# Reading an antibody interface on a SPOR domain-containing protein

The target, a SPOR domain-containing protein from Roseobacteraceae: MTPQKRIPLSLLGAATGLILASLATGAQAACYVEFKAKKDNPLQLFHEVVRIEGPCTQANARAQLQQRLARQGITLLKVMSVRDE

The starting antibody Fv: VH: DVQLQESGPSLVKPSQTLSLTCSVTGDSISSGEWSWIRKFPGNRLEYMGYVFPRGFTNYNPSLKSRISITRDTSKNQYYLDLNSVTTEDTATYYCANDEEGYWGQGTLVTVSA VL: DIVLTQSPATLSVTPGNSVSLSCRASQSINELLHWYQQKSHESPRLLIKYTSILESGIPSRFRGRGRGTRFRLSINSVETEDFGMYFCQQDVGPLDTFGGGTKLEIK

Co-folded model of the target and the binder:
Amino acid sequence: MTPQKRIPLSLLGAATGLILASLATGAQAACYVEFKAKKDNPLQLFHEVVRIEGPCTQANARAQLQQRLARQGITLLKVMSVRDE
Amino acid sequence: DVQLQESGPSLVKPSQTLSLTCSVTGDSISSGEWSWIRKFPGNRLEYMGYVFPRGFTNYNPSLKSRISITRDTSKNQYYLDLNSVTTEDTATYYCANDEEGYWGQGTLVTVSA
Amino acid sequence: DIVLTQSPATLSVTPGNSVSLSCRASQSINELLHWYQQKSHESPRLLIKYTSILESGIPSRFRGRGRGTRFRLSINSVETEDFGMYFCQQDVGPLDTFGGGTKLEIK
Repeated sequence: MTPQKRIPLSLLGAATGLILASLATGAQAACYVEFKAKKDNPLQLFHEVVRIEGPCTQANARAQLQQRLARQGITLLKVMSVRDE
Repeated sequence: DVQLQESGPSLVKPSQTLSLTCSVTGDSISSGEWSWIRKFPGNRLEYMGYVFPRGFTNYNPSLKSRISITRDTSKNQYYLDLNSVTTEDTATYYCANDEEGYWGQGTLVTVSA
Repeated sequence: DIVLTQSPATLSVTPGNSVSLSCRASQSINELLHWYQQKSHESPRLLIKYTSILESGIPSRFRGRGRGTRFRLSINSVETEDFGMYFCQQDVGPLDTFGGGTKLEIK
């Protein structure tokens, strides 16, 4: 029996624009967001951590990710956590 | 093949900390979602929480003040600590990566004075 | 929180007959529902992901359907190895949660 593999967004990430960009400002904290998402036809599940811009809050993460993912036909299901680094 | 195996005490006294280890072979715990799930008498399942890459964790709100899930990637093991147990914590505890369909065999932990 | 209600609690069936198990969600979970089987003294086993996708190695007599808040697991021509507990699990809410289970037992 072979379990269904998750396809990480990082394998799709170069086309999605979700890959972490280098920061020019050195020691500035970055906001990372753990989320789950899906894409239909065929159904794919994503569980990933990506960087976002702006306030490191659940509300900002949801708004930003929902917009970014929708452009690629990916539906944000849930923001699991946010964390400054 | 991926295998998960729970280990730890089968009997814990009330107010103590329940500590379990999940040993994983055939896959690295460095990626993916590695969780603890328990089955109460009467067959109810409860998702307790998980550890995720970069040290992210997420816990069931009903357990948040008492639960800790940690890992040691060099041993390919992850751990459950549940503080201040009561008899209501008596259950069969499973470690799992349930999104991939991997489960341990489960270990019965009885909380009794 | 999302509550999953499974019915019936117990279902008695003679091998060879077909059954259907119900799982109802308190709010829409789209297609993000999974089905597990657990036999006595075994760990849970994933049968169906995302309502209708049969996991590798699961017999084709198992079939899932539904959407939104109402989901069903069908077993055509139940075999003796099918007896045990069946759980639905949602994959949308704050944390994954399970239904209360249906016990499939021999009549």

The site is mostly strands, mixing greasy residues (Leu45, Val49, Met80) with charged ones (Glu34, Lys36, Arg83, Glu85), beside a loop bearing Lys5 and Arg6. Antibody residues are marked VH or VL and numbered sequentially along each chain; unmarked residues are the target's.

All structures and changes in binding here are computed, not measured. Each round is compared with the baseline, the best design so far.

## The VH loops

Problem 1. Would you expect VH p.Glu100Tyr to help the antibody engage the target?

Solution. No, predicted engagement seems unaffected, and the baseline stays. The glutamate only grazes the stretch from Pro3 to Arg6. Tyrosine rests against Lys5, but this contact apparently adds little.

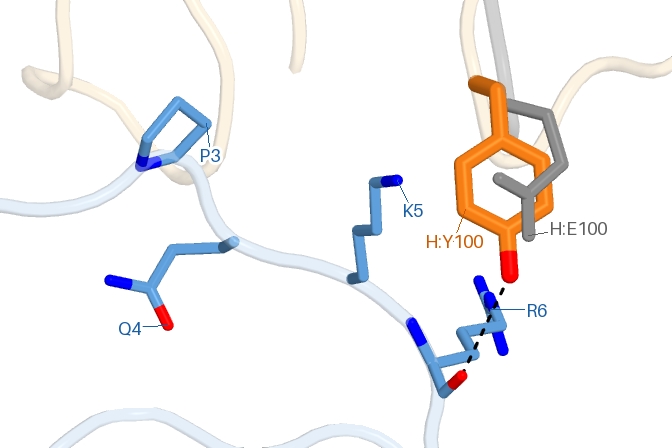
VH p.Glu100Tyr beside Pro3, Gln4, Lys5 and Arg6, with the old side chain gray, the new one orange and target residues blue. Each close-up shows one of several predicted models, with close polar atoms joined by dashes; the text counts only contacts that most of the models share.

Problem 2. How does VH p.Phe56Trp change binding?

Solution. It erodes predicted binding and is dropped. Phenylalanine lies against Tyr32, Glu34, Val49 and Arg83. Tryptophan loses Tyr32, and the backbone hydrogen bond between VH Arg54 and Arg83 goes too. The larger ring probably fits this spot poorly.

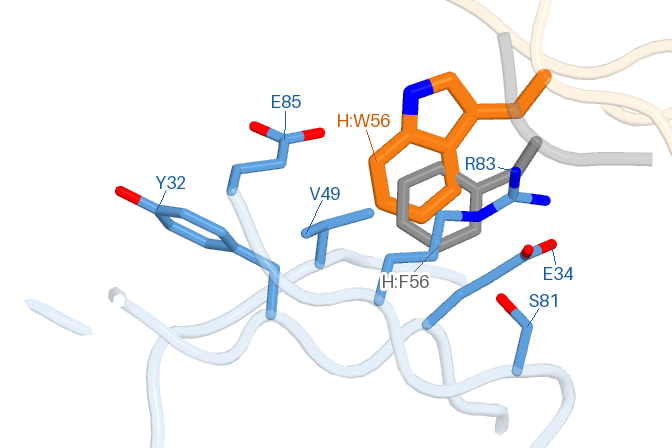
VH p.Phe56Trp with Tyr32, Glu34, Val49 and Arg83.

Problem 3. Does the VH p.Asn58Leu variant hold onto the target as well as before?

Solution. No, its predicted hold is far weaker, and it is discarded. Asparagine hydrogen-bonds to the Met80 backbone, whereas the leucine variant yields no reliable pose. A greasy side chain may be unwelcome here, though without a pose the cause is uncertain.

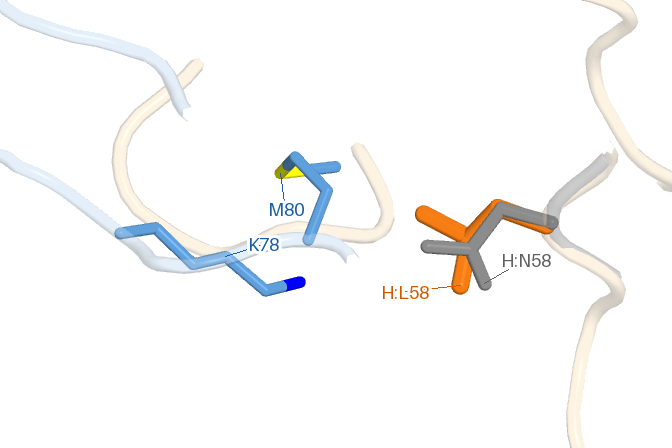
VH p.Asn58Leu laid onto the earlier pose, near Lys78 and Met80.

Problem 4. Is binding better after VH p.Pro53Asn, or not?

Solution. Better, by prediction, and this becomes the baseline. Proline has no stable contact, and asparagine merely brushes Val49, so contacts hardly explain the gain; removing proline may relax CDR-H2. VH Asn58 loses its bond to Met80, suggesting that this bond is dispensable.

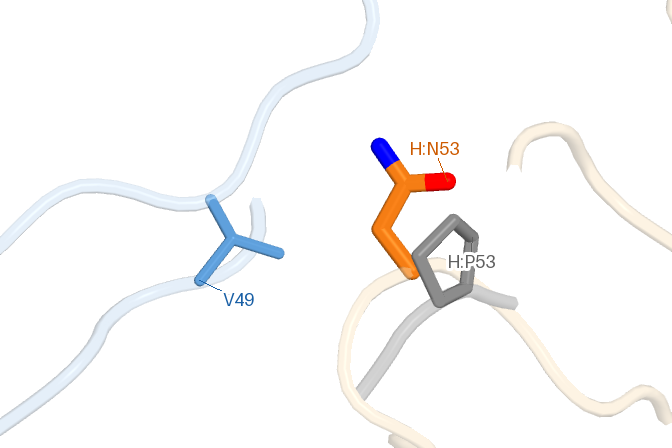
VH p.Pro53Asn near Val49.

Problem 5. Is VH p.Glu100Ser tolerated without loss of affinity?

Solution. Yes, predicted affinity is about the same, and the baseline stands. Neither side chain keeps steady contact with the target. The pose shifts, with VH gaining contacts at His47 and Lys5 while VL loses others at Leu43, Leu77 and Lys78, a seemingly even trade.

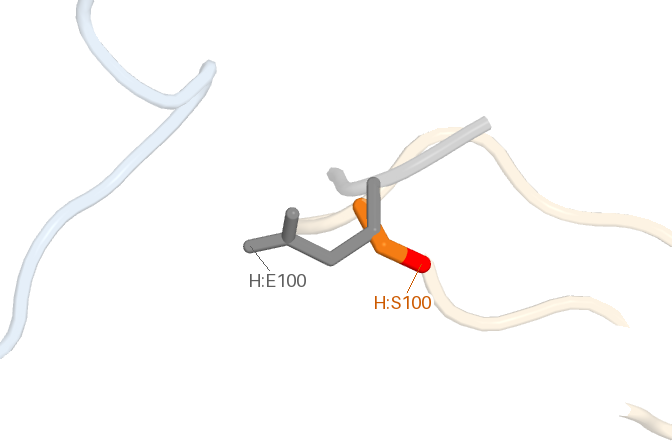
VH p.Glu100Ser, with the old binder laid onto the new pose and no target residue close enough to draw.

## The VL rim and the CDR-H2 aromatics

Problem 6. Would you expect VL p.Pro94Arg to help engagement?

Solution. Yes, it is predicted to help, and it joins the baseline. Proline skims Met80, and arginine only skims Lys78 and Met80. The benefit may be indirect: in the shifted pose, VH Tyr50 packs against His47 and VL Asp91 gains a salt bridge to Arg6.

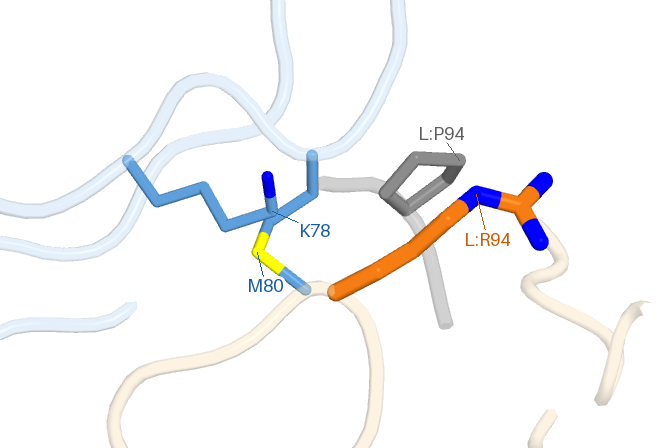
VL p.Pro94Arg beside Lys78 and Met80.

Problem 7. What does VH p.Phe52Ile do to binding?

Solution. It weakens modelled binding and is not kept. The ring spans Glu34, His47, Glu48 and Val49, but isoleucine reaches only Glu34 and His47, and the pose moves. A broad, flat side chain seems to cover this strand surface better than a branched one.

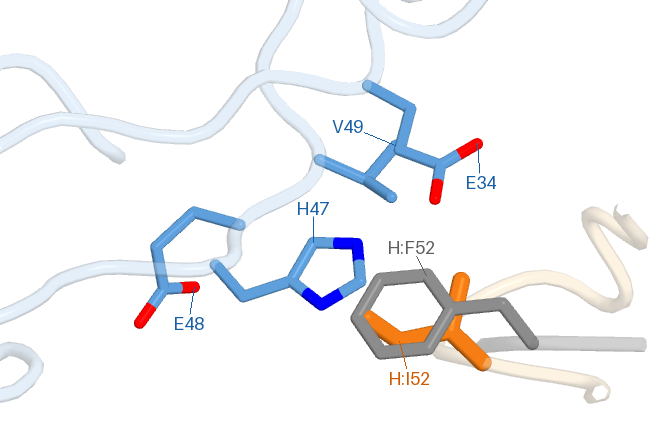
VH p.Phe52Ile with Glu34, His47, Glu48 and Val49.

Problem 8. Does the VL p.Leu32Asn variant hold on as well as before?

Solution. Yes, about as well in the model, so the baseline is unchanged. Leucine touches Leu45 and Leu77, while asparagine makes no lasting contact. The salt bridge from VL Asp91 to Lys36 also disappears. These contacts apparently carry little weight.

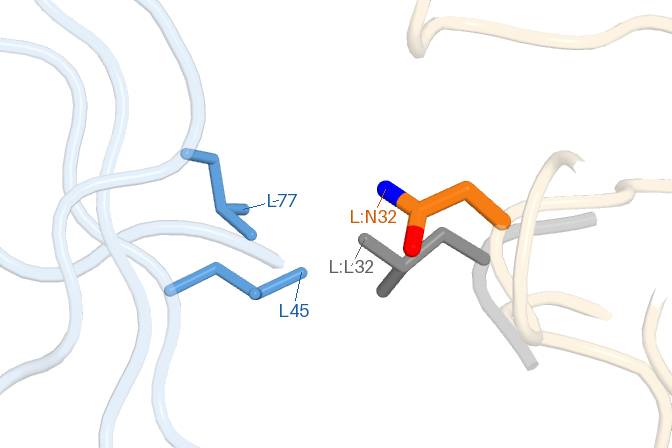
VL p.Leu32Asn near Leu45 and Leu77.

Problem 9. Is binding better after VH p.Phe52Asp?

Solution. No, it is predicted to be far worse, with no dependable pose, and the phenylalanine stays. Aspartate removes the ring and would put negative charge near Glu34 and Glu48. Lost packing plus repulsion could explain why it fares worse than isoleucine.

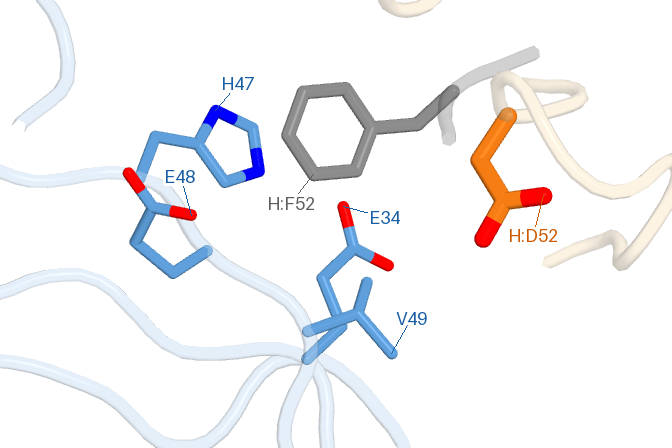
VH p.Phe52Asp with Glu34, His47, Glu48 and Val49.

Problem 10. Is VL p.Arg94Val tolerated without loss of affinity?

Solution. Yes, computed affinity barely moves, and arginine remains in the baseline. Both side chains just graze Lys78 and Met80, while VH Asn58 gains a hydrogen bond to Glu34. Since valine serves equally, the earlier gain probably owes more to removing proline than to adding charge.

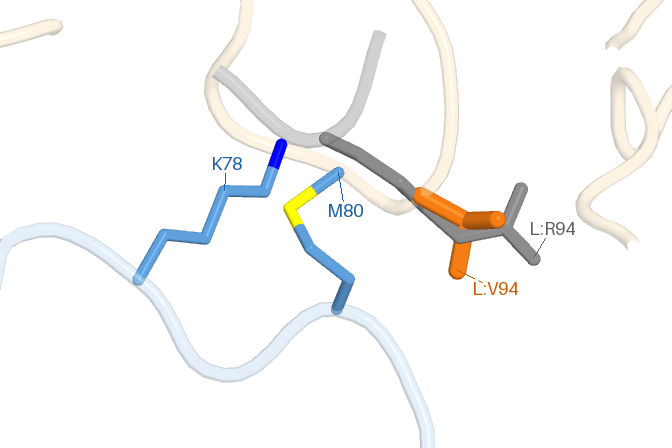
VL p.Arg94Val beside Lys78 and Met80.

## Across CDR-H2, CDR-H3 and the VL loops

Problem 11. Would you expect VH p.Phe56Leu together with VL p.Tyr50Gln to help?

Solution. No, the pair should greatly hinder predicted engagement, and both are dropped. Leucine keeps Val49 and Arg83 but loses Tyr32 and Glu34. Glutamine keeps Leu45 but gives up the tyrosine's packing on Lys5 and Leu43 and its hydrogen bond to the Lys5 backbone. The pose shifts, and either lost ring could be responsible.

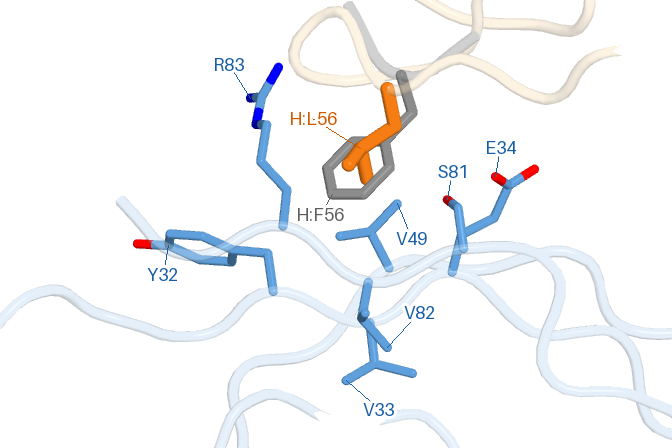
VH p.Phe56Leu with Tyr32, Glu34, Val49 and Arg83.

Problem 12. How do VH p.Glu99Tyr and VL p.Asp91Ser together change binding?

Solution. They boost predicted binding, and both enter the baseline. VH Tyr99 packs against Lys5, replacing the glutamate's salt bridge to Arg6 and hydrogen bond to His47. VL Ser91 trades salt bridges to Arg6 and Lys36 for a backbone hydrogen bond with Lys36.

Elsewhere, VH Arg54 gains a hydrogen bond to Tyr32, and VL Tyr50 one to the Leu45 backbone. Better overall seating may outweigh the lost charge pairs, but neither replacement can be credited alone.

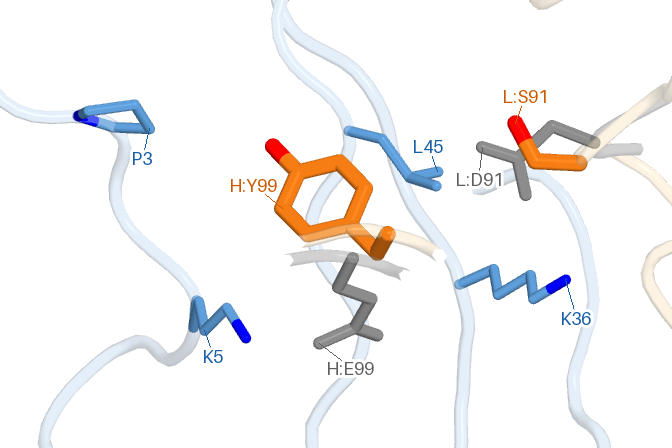
VH p.Glu99Tyr and VL p.Asp91Ser with Pro3, Lys5, Lys36 and Leu45, the old binder laid onto the new pose.

Problem 13. Does the VH p.Arg54Gly variant hold on as well as before?

Solution. No, its modelled hold is much poorer, so arginine stays. Despite the nearby positive charge of Arg83, arginine forms a salt bridge with Glu85, hydrogen-bonds to Tyr32 and lies along Tyr32 and Val49. Glycine retains only the backbone bond to Arg83. The pose shifts, and new salt bridges from VH Glu33 apparently cannot compensate.

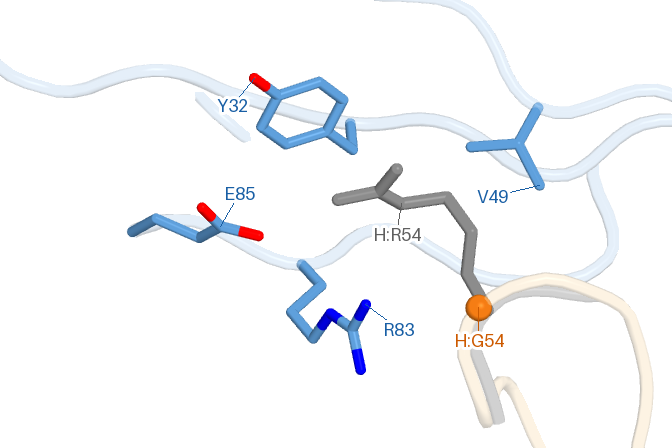
VH p.Arg54Gly with Tyr32, Val49, Arg83 and Glu85.

Problem 14. Is binding better after VH p.Phe56His with VL p.Asp96Thr?

Solution. No, the prediction is far worse, with no trustworthy pose, and neither is kept. Histidine puts a smaller, polar ring where phenylalanine meets Tyr32 and Val49, while threonine cannot maintain the aspartate's salt bridge to Lys36. Their effects cannot be separated.

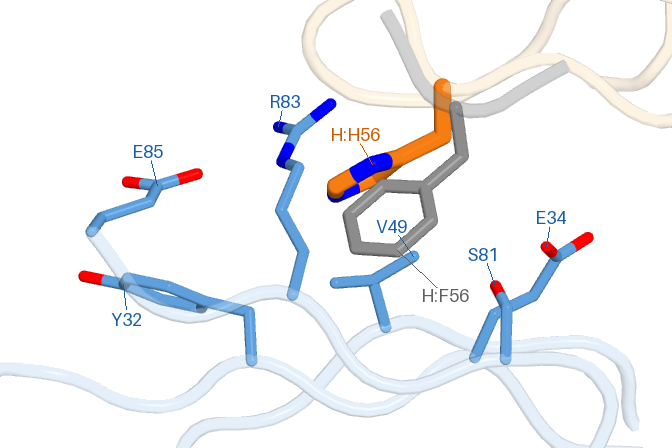
VH p.Phe56His laid onto the earlier pose, with Tyr32, Glu34, Val49 and Arg83.

Problem 15. Is VH p.Arg54Pro tolerated without loss of affinity?

Solution. No, predicted affinity falls sharply, and the baseline holds. Proline loses the arginine's bonds and packing, barely reaching Arg83. In the altered pose, VH Phe56 also leaves Tyr32. Together with glycine, this suggests that the long, positive side chain matters.

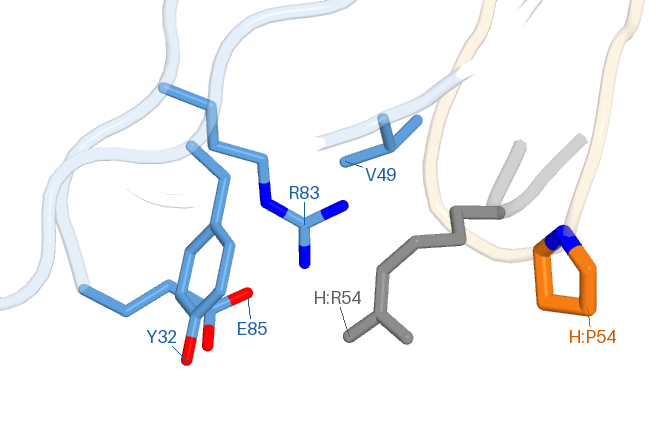
VH p.Arg54Pro with Tyr32, Val49, Arg83 and Glu85.

Problem 16. Would you expect VL p.Tyr50Glu to help engagement?

Solution. No, it is predicted to hinder it severely and is set aside. Tyrosine covers Leu43 and Leu45 and hydrogen-bonds to the Leu45 backbone. Glutamate keeps only Leu43 and brings its charge close to Asp40. Reduced hydrophobic cover and repulsion probably both contribute.

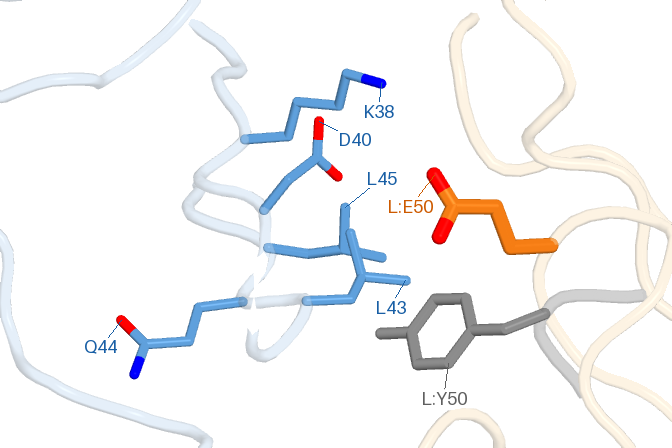
VL p.Tyr50Glu with Asp40, Leu43 and Leu45.

## What the target wants

The best design comes from round 12 and carries VH p.Pro53Asn and p.Glu99Tyr with VL p.Asp91Ser and p.Pro94Arg. Its interface is confidently modelled, and its predicted binding is far better than the start's.

Its sequence: VH: DVQLQESGPSLVKPSQTLSLTCSVTGDSISSGEWSWIRKFPGNRLEYMGYVFNRGFTNYNPSLKSRISITRDTSKNQYYLDLNSVTTEDTATYYCANDYEGYWGQGTLVTVSA VL: DIVLTQSPATLSVTPGNSVSLSCRASQSINELLHWYQQKSHESPRLLIKYTSILESGIPSRFRGRGRGTRFRLSINSVETEDFGMYFCQQSVGRLDTFGGGTKLEIK

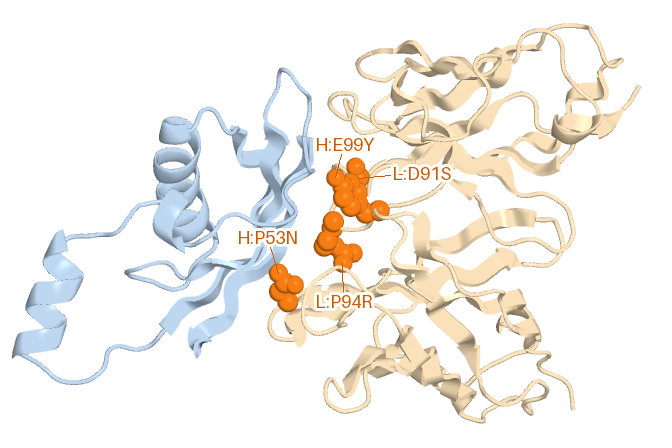
The final complex, with the target pale blue, the binder pale orange and the changed side chains as orange spheres.

The predictions favor an interface anchored by CDR-H2: phenylalanines at VH 52 and 56 on the strand surface around Glu34 and Val49, and arginine at VH 54 reaching Tyr32 and Glu85. VL 50 favors tyrosine over Leu43 and Leu45. VH Tyr99 and VL Ser91 are supported as a pair, and VL Asp96 pairs with Lys36, though it is never tested alone.

VH 53 and VL 94 do better without proline, while VH 100 and VL 32 tolerate the replacements tried. The predictions argue against acids near Glu34, Glu48 or Asp40 at the aromatic positions, isoleucine at VH 52, tryptophan at VH 56, leucine at VH 58, and glycine or proline at VH 54.